Designing a nanobody against redox-active disulfide protein 2

This site on bacterial redox-active disulfide protein 2 mixes oily side chains with charged ones and exposed backbone. A binder has to cover the oily parts while compensating any polar group that it takes away from water.

Target sequence: MVIQVMGGGCSKCETLLENVKEAVAHTGKTAEIQYVTDFAIIAGKGIMSTPALVIDGKVVSSGRVLKTKEIESLLG

Starting nanobody: QVQLVESGGGLVRTGGSLRLSCAASGSISDYYAMKWYRQAPGLQREWIATIISNGVTRYASSVEGRFTGSRENEETVYLYLNNLEPEDTAVYYCEVFDFDRDETYWGQGTQVTVSS

Every structure and outcome here is a computer prediction, with nothing measured in a lab. Numbering runs sequentially along each chain, without an antibody scheme. Swapped residues always belong to the binder, and the partners they touch belong to the target. Each design is made from the best design so far and compared with it, and swaps carry forward only when it is beaten.

Q: Binder R58 lies against target I55 and hydrogen-bonds to the L74 backbone. Can R to V at position 58 out-bind the starting design?

A: No, it is predicted to tie, so R58 stays. In a shifted pose, valine meets target V60 and L74, and binder T50 replaces K35 in bonding to the target's S73 backbone. Gains and losses plausibly cancel.

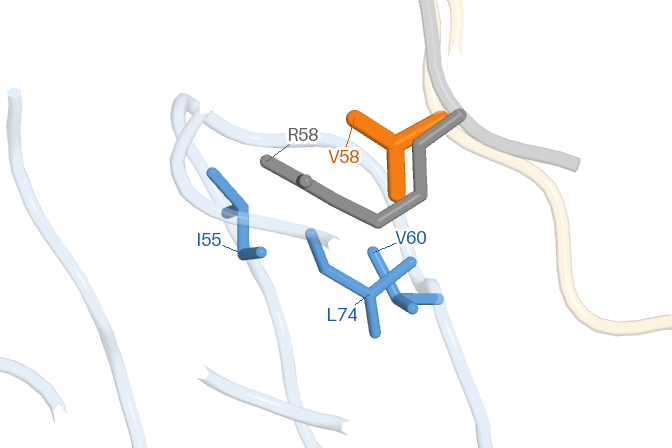
R to V at position 58 near target I55, V60 and L74, with the old side chain gray, the new one orange and target residues blue. Each close-up shows one of several predicted models, with close polar atoms joined by dashes; only those that persist from model to model count as bonds in the text.

Q: Swap Y to R at position 31, K to L at 35, F to W at 97 and D to Q at 102. Y31 touches target S61, R64 and L66, K35 bonds to the S73 backbone, F97 covers K69, E70 and S73, and D102 pairs with K69. Would this compromise the binder's hold?

A: Yes, the predicted hold is far weaker, and no reliable pose emerges. Removing a hydrogen bond and a salt bridge may contribute.

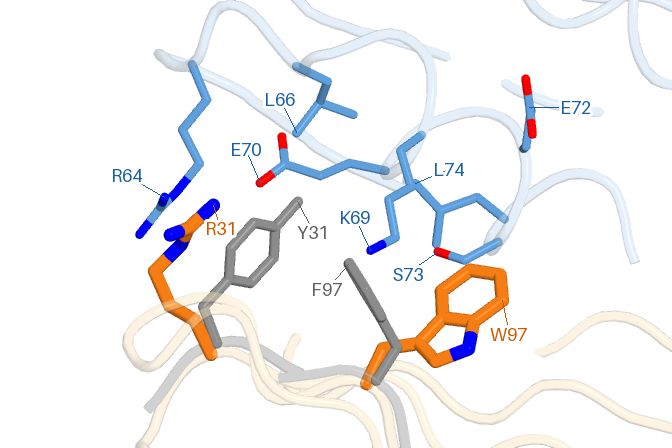
F to W at 97 and Y to R at 31, with target R64, L66, K69 and E70.

Q: Swap T to R at position 50, N to G at 54, T to Y at 57 and F to N at 97. T50 has no steady partner, N54 bonds to the target's V59 backbone, T57's backbone bonds to K58, and F97 covers the helix around E70. Better, worse or tie?

A: Far worse, by prediction, with no dependable placement. Larger residues at 50 and 57 might crowd the interface, but no swap is isolated.

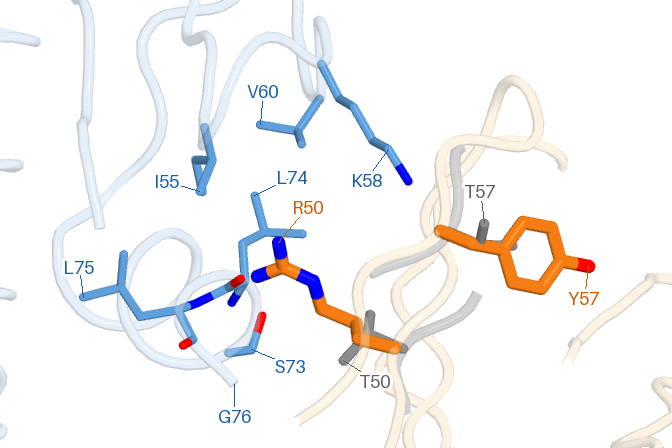
T to R at 50 and T to Y at 57, with target K58, V60 and L74.

Q: Binder Y31 hydrogen-bonds to target S61 and rests against R64 and L66. How does Y to L at position 31 affect recognition?

A: Predicted recognition improves greatly, and L31 carries forward. Leucine has no steady contact itself, but binder Y32 now bonds to the target's V60 backbone and touches L74, while binder W47 bonds to the target's G76 backbone. Binder F99 leaves target L74. Removing one ring may let its neighbour settle against the target.

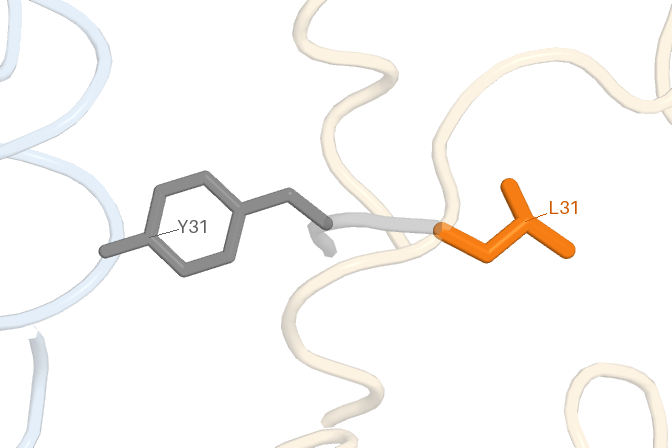
Y to L at position 31, with no target residue near enough to draw.

Q: Swap Y to F at position 32, T to V at 57, F to G at 97 and F to Y at 99. Y32 engages target V60 and L74, T57 bonds to K58, F97 covers the helix, and F99 touches R64 and E70. Can this out-bind the best design so far?

A: No, it is predicted to fall far short. F32 touches target L66, E70 and L74 but lacks the hydroxyl for bonding to V60. V57 keeps its backbone bond, and Y99 takes over the helix contacts that G97 gives up, apparently without making up the losses.

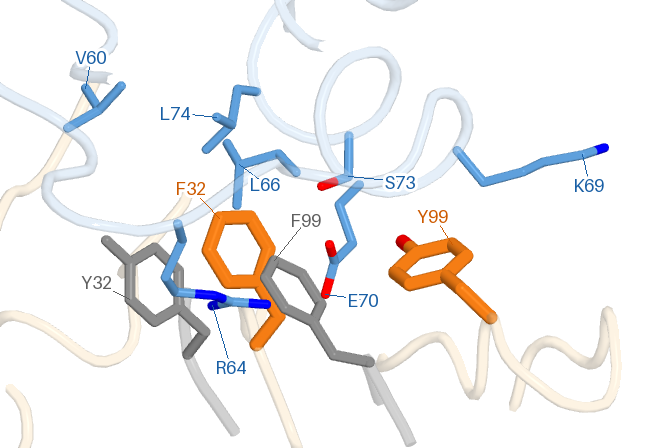
Y to F at 32 and F to Y at 99, with target V60, K69, E70 and L74.

Q: Binder N54 now only grazes target V59. Would N to D at position 54 compromise the hold?

A: Yes, severely, in the prediction. The pose shifts, and D54 forms a salt bridge with target R64 while sitting near the like-charged E70. Binder T50 gains contacts, but binder Y32 and K35 lose their bonds to the target backbone. Those losses and the repulsion may outweigh the bridge.

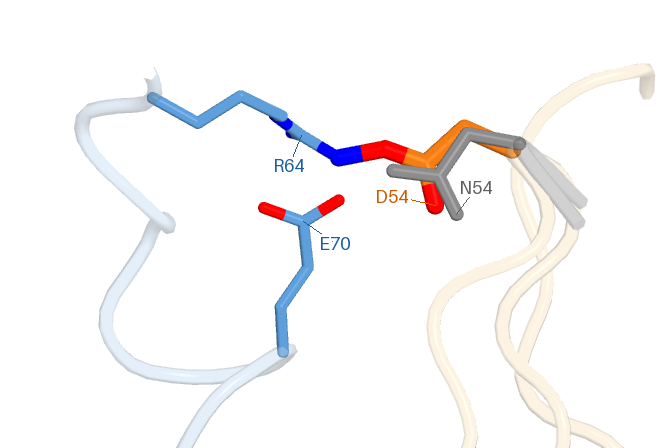
N to D at position 54, with target R64 and E70.

Q: Swap A to S at position 33, N to S at 54, F to S at 99 and D to E at 102. A33, N54 and D102 brush target L74, V59 and K69 respectively, and F99 rests on R64 and E70. Better, worse or tie?

A: Far worse is the prediction, and the pose is uncertain. Serine cannot cover what the F99 ring does, which is one possible cause.

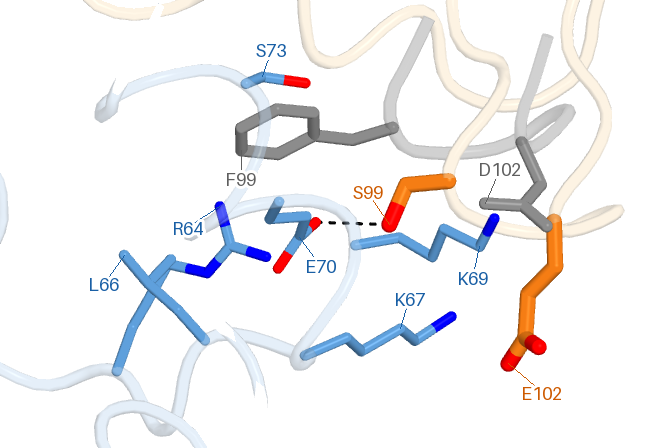
F to S at 99 and D to E at 102, with target R64, K69 and E70.

Q: Swap Y to L at position 32, R to I at 58, F to L at 99 and D to Q at 102. Y32 and R58 bond to the target backbone at V60 and L74, F99 touches R64 and E70, and D102 grazes K69. What happens to recognition?

A: Predicted recognition suffers. L32 touches target E70 and L74, I58 keeps I55, L99 keeps E70, and Q102 still grazes K69. The aliphatic side chains at 32 and 58 cannot hydrogen-bond, and new bonds from binder K35 and T50 seem not to compensate.

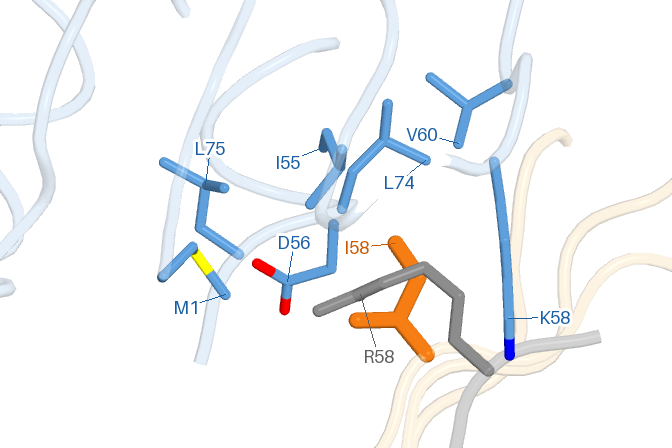
R to I at position 58, with target I55, D56 and L74.

Q: Binder F97 lies across target K69, E70 and S73. Can F to L at position 97 out-bind the best design so far?

A: No, its predicted binding falls far short, with no settled pose. In this arrangement, a broad ring probably covers the helix better than a smaller branched chain.

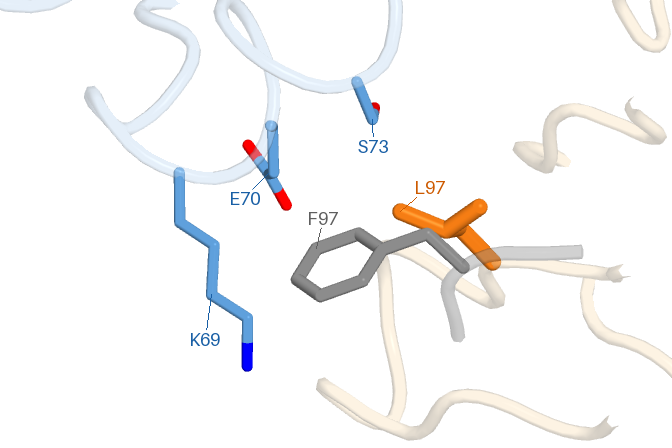
F to L at position 97, with target K69, E70 and S73.

Q: Swap Y to E at position 32, A to G at 33, R to K at 58 and F to Q at 97. Y32 and R58 bond to the target's V60 and L74 backbone, A33 brushes L74, and F97 covers the helix. Would the hold weaken?

A: Yes, it is expected to weaken greatly. No trustworthy pose shows why, though trading two rings for polar chains probably costs packing.

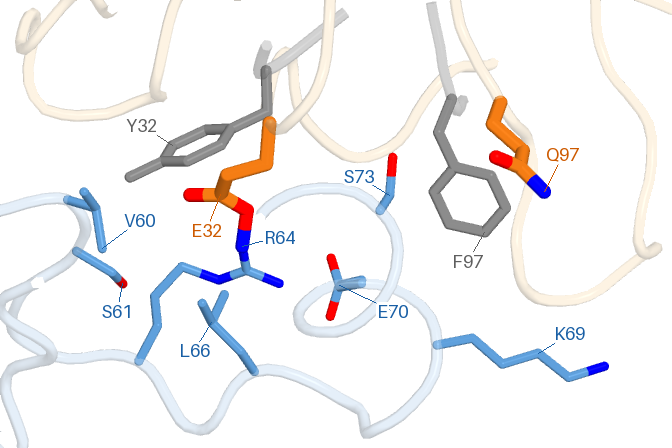
Y to E at 32 and F to Q at 97, with target V60, K69, E70 and S73.

Q: Swap I to D at position 52, F to Q at 97, F to H at 99 and D to Q at 102. I52 sits on target V60 and L74, both phenylalanines touch E70, and D102 grazes K69. Better, worse or tie?

A: Far worse, as computed, and the binder finds no clear seat. Burying aspartate against oily residues is likely costly, although the other swaps may share the blame.

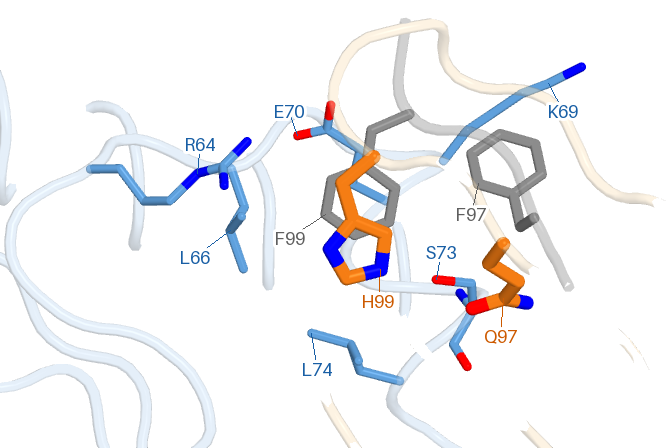
F to Q at 97 and F to H at 99, with target R64, K69 and E70.

Q: Swap Y to N at position 32, A to S at 33, I to L at 52 and F to W at 99. Y32 and I52 engage target V60 and L74, A33 brushes L74, and F99 touches R64 and E70. How does recognition respond?

A: Modelled recognition suffers badly, leaving the pose unresolved. Reshaping several side chains around target L74 may spoil the fit.

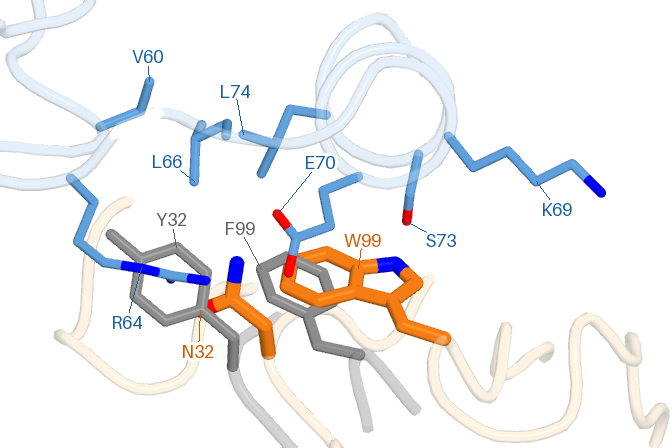
F to W at 99 and Y to N at 32, with target V60, R64, E70 and L74.

Q: Binder V56 rests against target K58. Can V to L at position 56 out-bind the best design so far?

A: No, it is predicted to fall far short, without a reliable pose. Both residues are oily, so leucine's extra length or different branching is the likely difficulty.

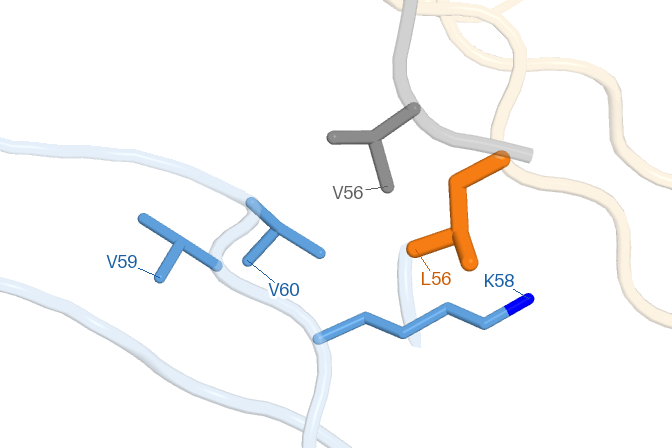
V to L at position 56, with target K58, V59 and V60.

Q: Swap T to Q at position 50, R to I at 58, F to K at 97 and F to Y at 99. T50 grazes target G76, R58 engages I55 and L74, and both rings touch E70. Would this loosen the hold?

A: Yes, the predicted hold is far looser, and no pose is convincing. Lysine near target K69 could add repulsion to the loss of a ring.

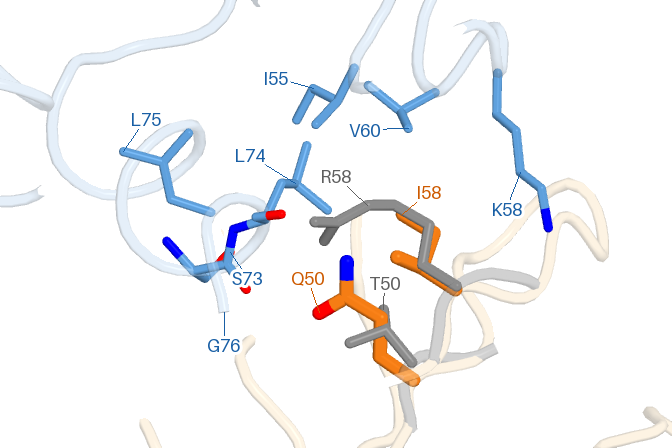
R to I at 58 and T to Q at 50, with target I55, L74 and G76.

Q: Swap K to L at position 35, V to Q at 56, T to N at 57 and F to I at 99. K35 bonds to the target's S73 backbone, V56 and T57 contact K58, and F99 touches R64 and E70. Better, worse or tie?

A: Far worse in the prediction, with placement uncertain. Leucine's inability to make the K35 hydrogen bond is one candidate cause.

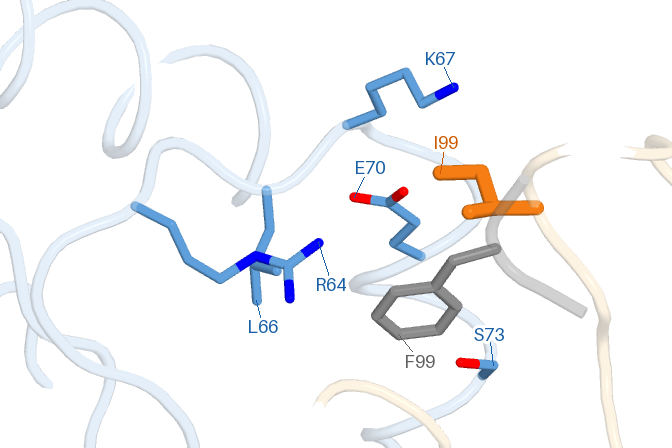
F to I at position 99, with target R64, L66 and E70.

Q: Swap I to R at position 52, N to S at 54, R to S at 58 and F to S at 99. I52 covers target V60 and L74, N54 brushes V59, R58 engages I55 and L74, and F99 touches R64 and E70. What is the effect on recognition?

A: Predicted recognition drops sharply, and no firm pose results. Charge on the oily patch and gaps left by small serines could both hurt.

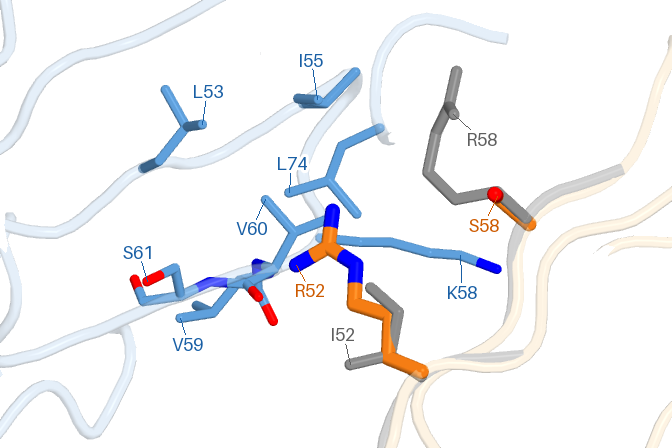
R to S at 58 and I to R at 52, with target I55, V60 and L74.

Q: Swap M to V at position 34, N to D at 54, F to L at 97 and T to N at 104. M34 and T104 have no steady partners, N54 brushes target V59, and F97 covers K69, E70 and S73. Can this out-bind the best design so far?

A: Yes, it is predicted to, and all four swaps carry forward. The pose shifts, and D54 forms a salt bridge with target R64, though it lies near E70. V34, L97 and N104 make no steady contact. Binder L31 reaches target K67, binder K35 moves its bond from target S73 to G76, and binder Y32 loses its contacts with target V60 and L74.

D54 and L97 each fare far worse alone. Perhaps the smaller L97 suits the pose that D54 favors, or V34 and N104 adjust the loops, but the contacts do not settle it.

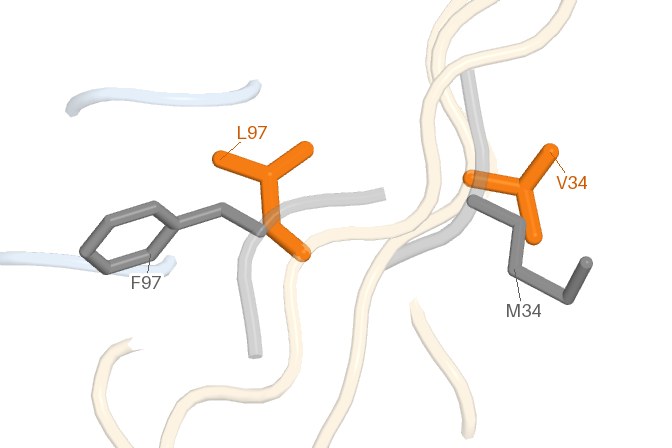
F to L at 97 and M to V at 34, with no target residue near enough to draw.

Q: Swap T to I at position 50, T to V at 57, F to I at 99 and D to E at 102. T50 now bonds to the target's S73 backbone, T57 grazes V60 and L74, F99 covers K69 and E70, and D102 pairs with K69. Would this compromise the hold?

A: Yes, the modelled hold is far weaker, with no dependable pose. Losing the T50 hydroxyl or the F99 ring may be responsible.

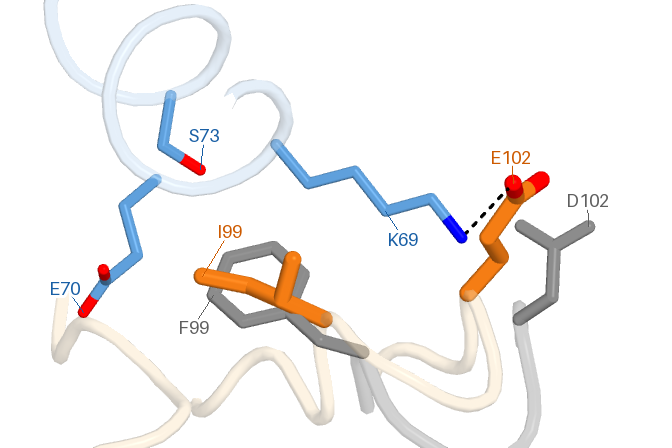
F to I at 99 and D to E at 102, with target K69, E70 and S73.

Q: Swap A to Q at position 33, T to S at 57, R to K at 58 and F to A at 99. A33 brushes target S73, T57 grazes V60 and L74, R58 engages I55, D56 and L74, and F99 covers K69 and E70. Better, worse or tie?

A: Far worse, by prediction, and the pose is unclear. Lysine may not reproduce arginine's spread of contacts, and alanine offers the helix little cover.

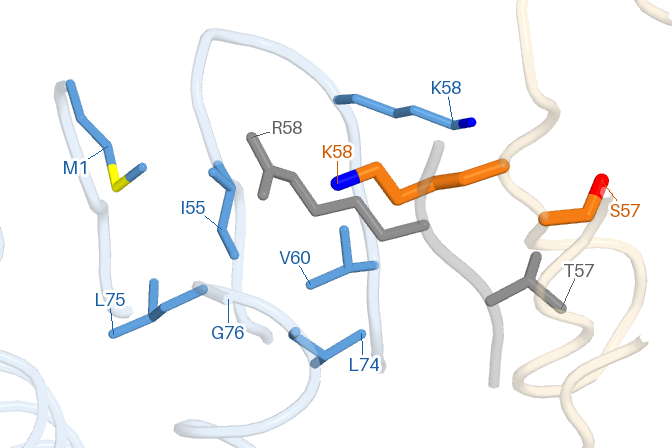
R to K at 58 and T to S at 57, with target I55, V60 and L74.

The best design overall carries L31, V34, D54, L97 and N104. It is predicted to bind far better than the start, with moderate confidence in its interface.

Final nanobody: QVQLVESGGGLVRTGGSLRLSCAASGSISDLYAVKWYRQAPGLQREWIATIISDGVTRYASSVEGRFTGSRENEETVYLYLNNLEPEDTAVYYCEVLDFDRDENYWGQGTQVTVSS

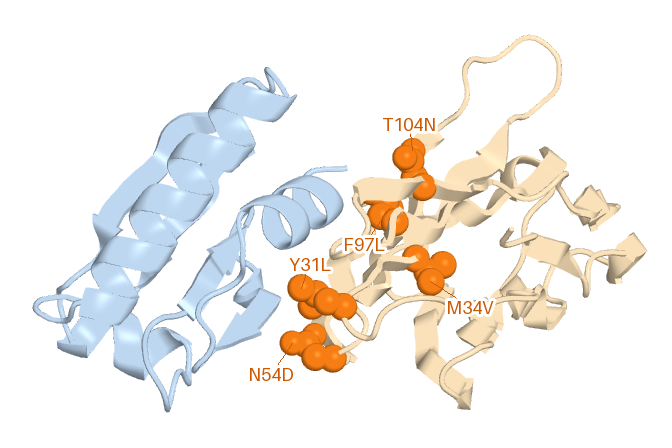
The final complex, with the target pale blue, the binder pale orange and side chains that differ from the start as orange spheres.

The predictions favor compact oily side chains, binder I52 and V56, over the target's L74 region. Around them they favor hydrogen-bond donors, with binder T50, R58 and K35 meeting the target backbone at S73, L74 and G76. Binder F99 covers target K69 and E70, and binder W47 rests on target G76. Opposite charges complete the interface, as binder D54, R58, E64 and D102 pair with target R64, D56, K58 and K69 respectively.

The predictions also favor leucine over tyrosine at binder position 31 and, in the earlier pose, valine over leucine at 56. They disfavor D54 or L97 alone, accepting them together alongside V34 and N104. Designs that put charge at 52 or replace F99 all fare worse, although those swaps always come with others.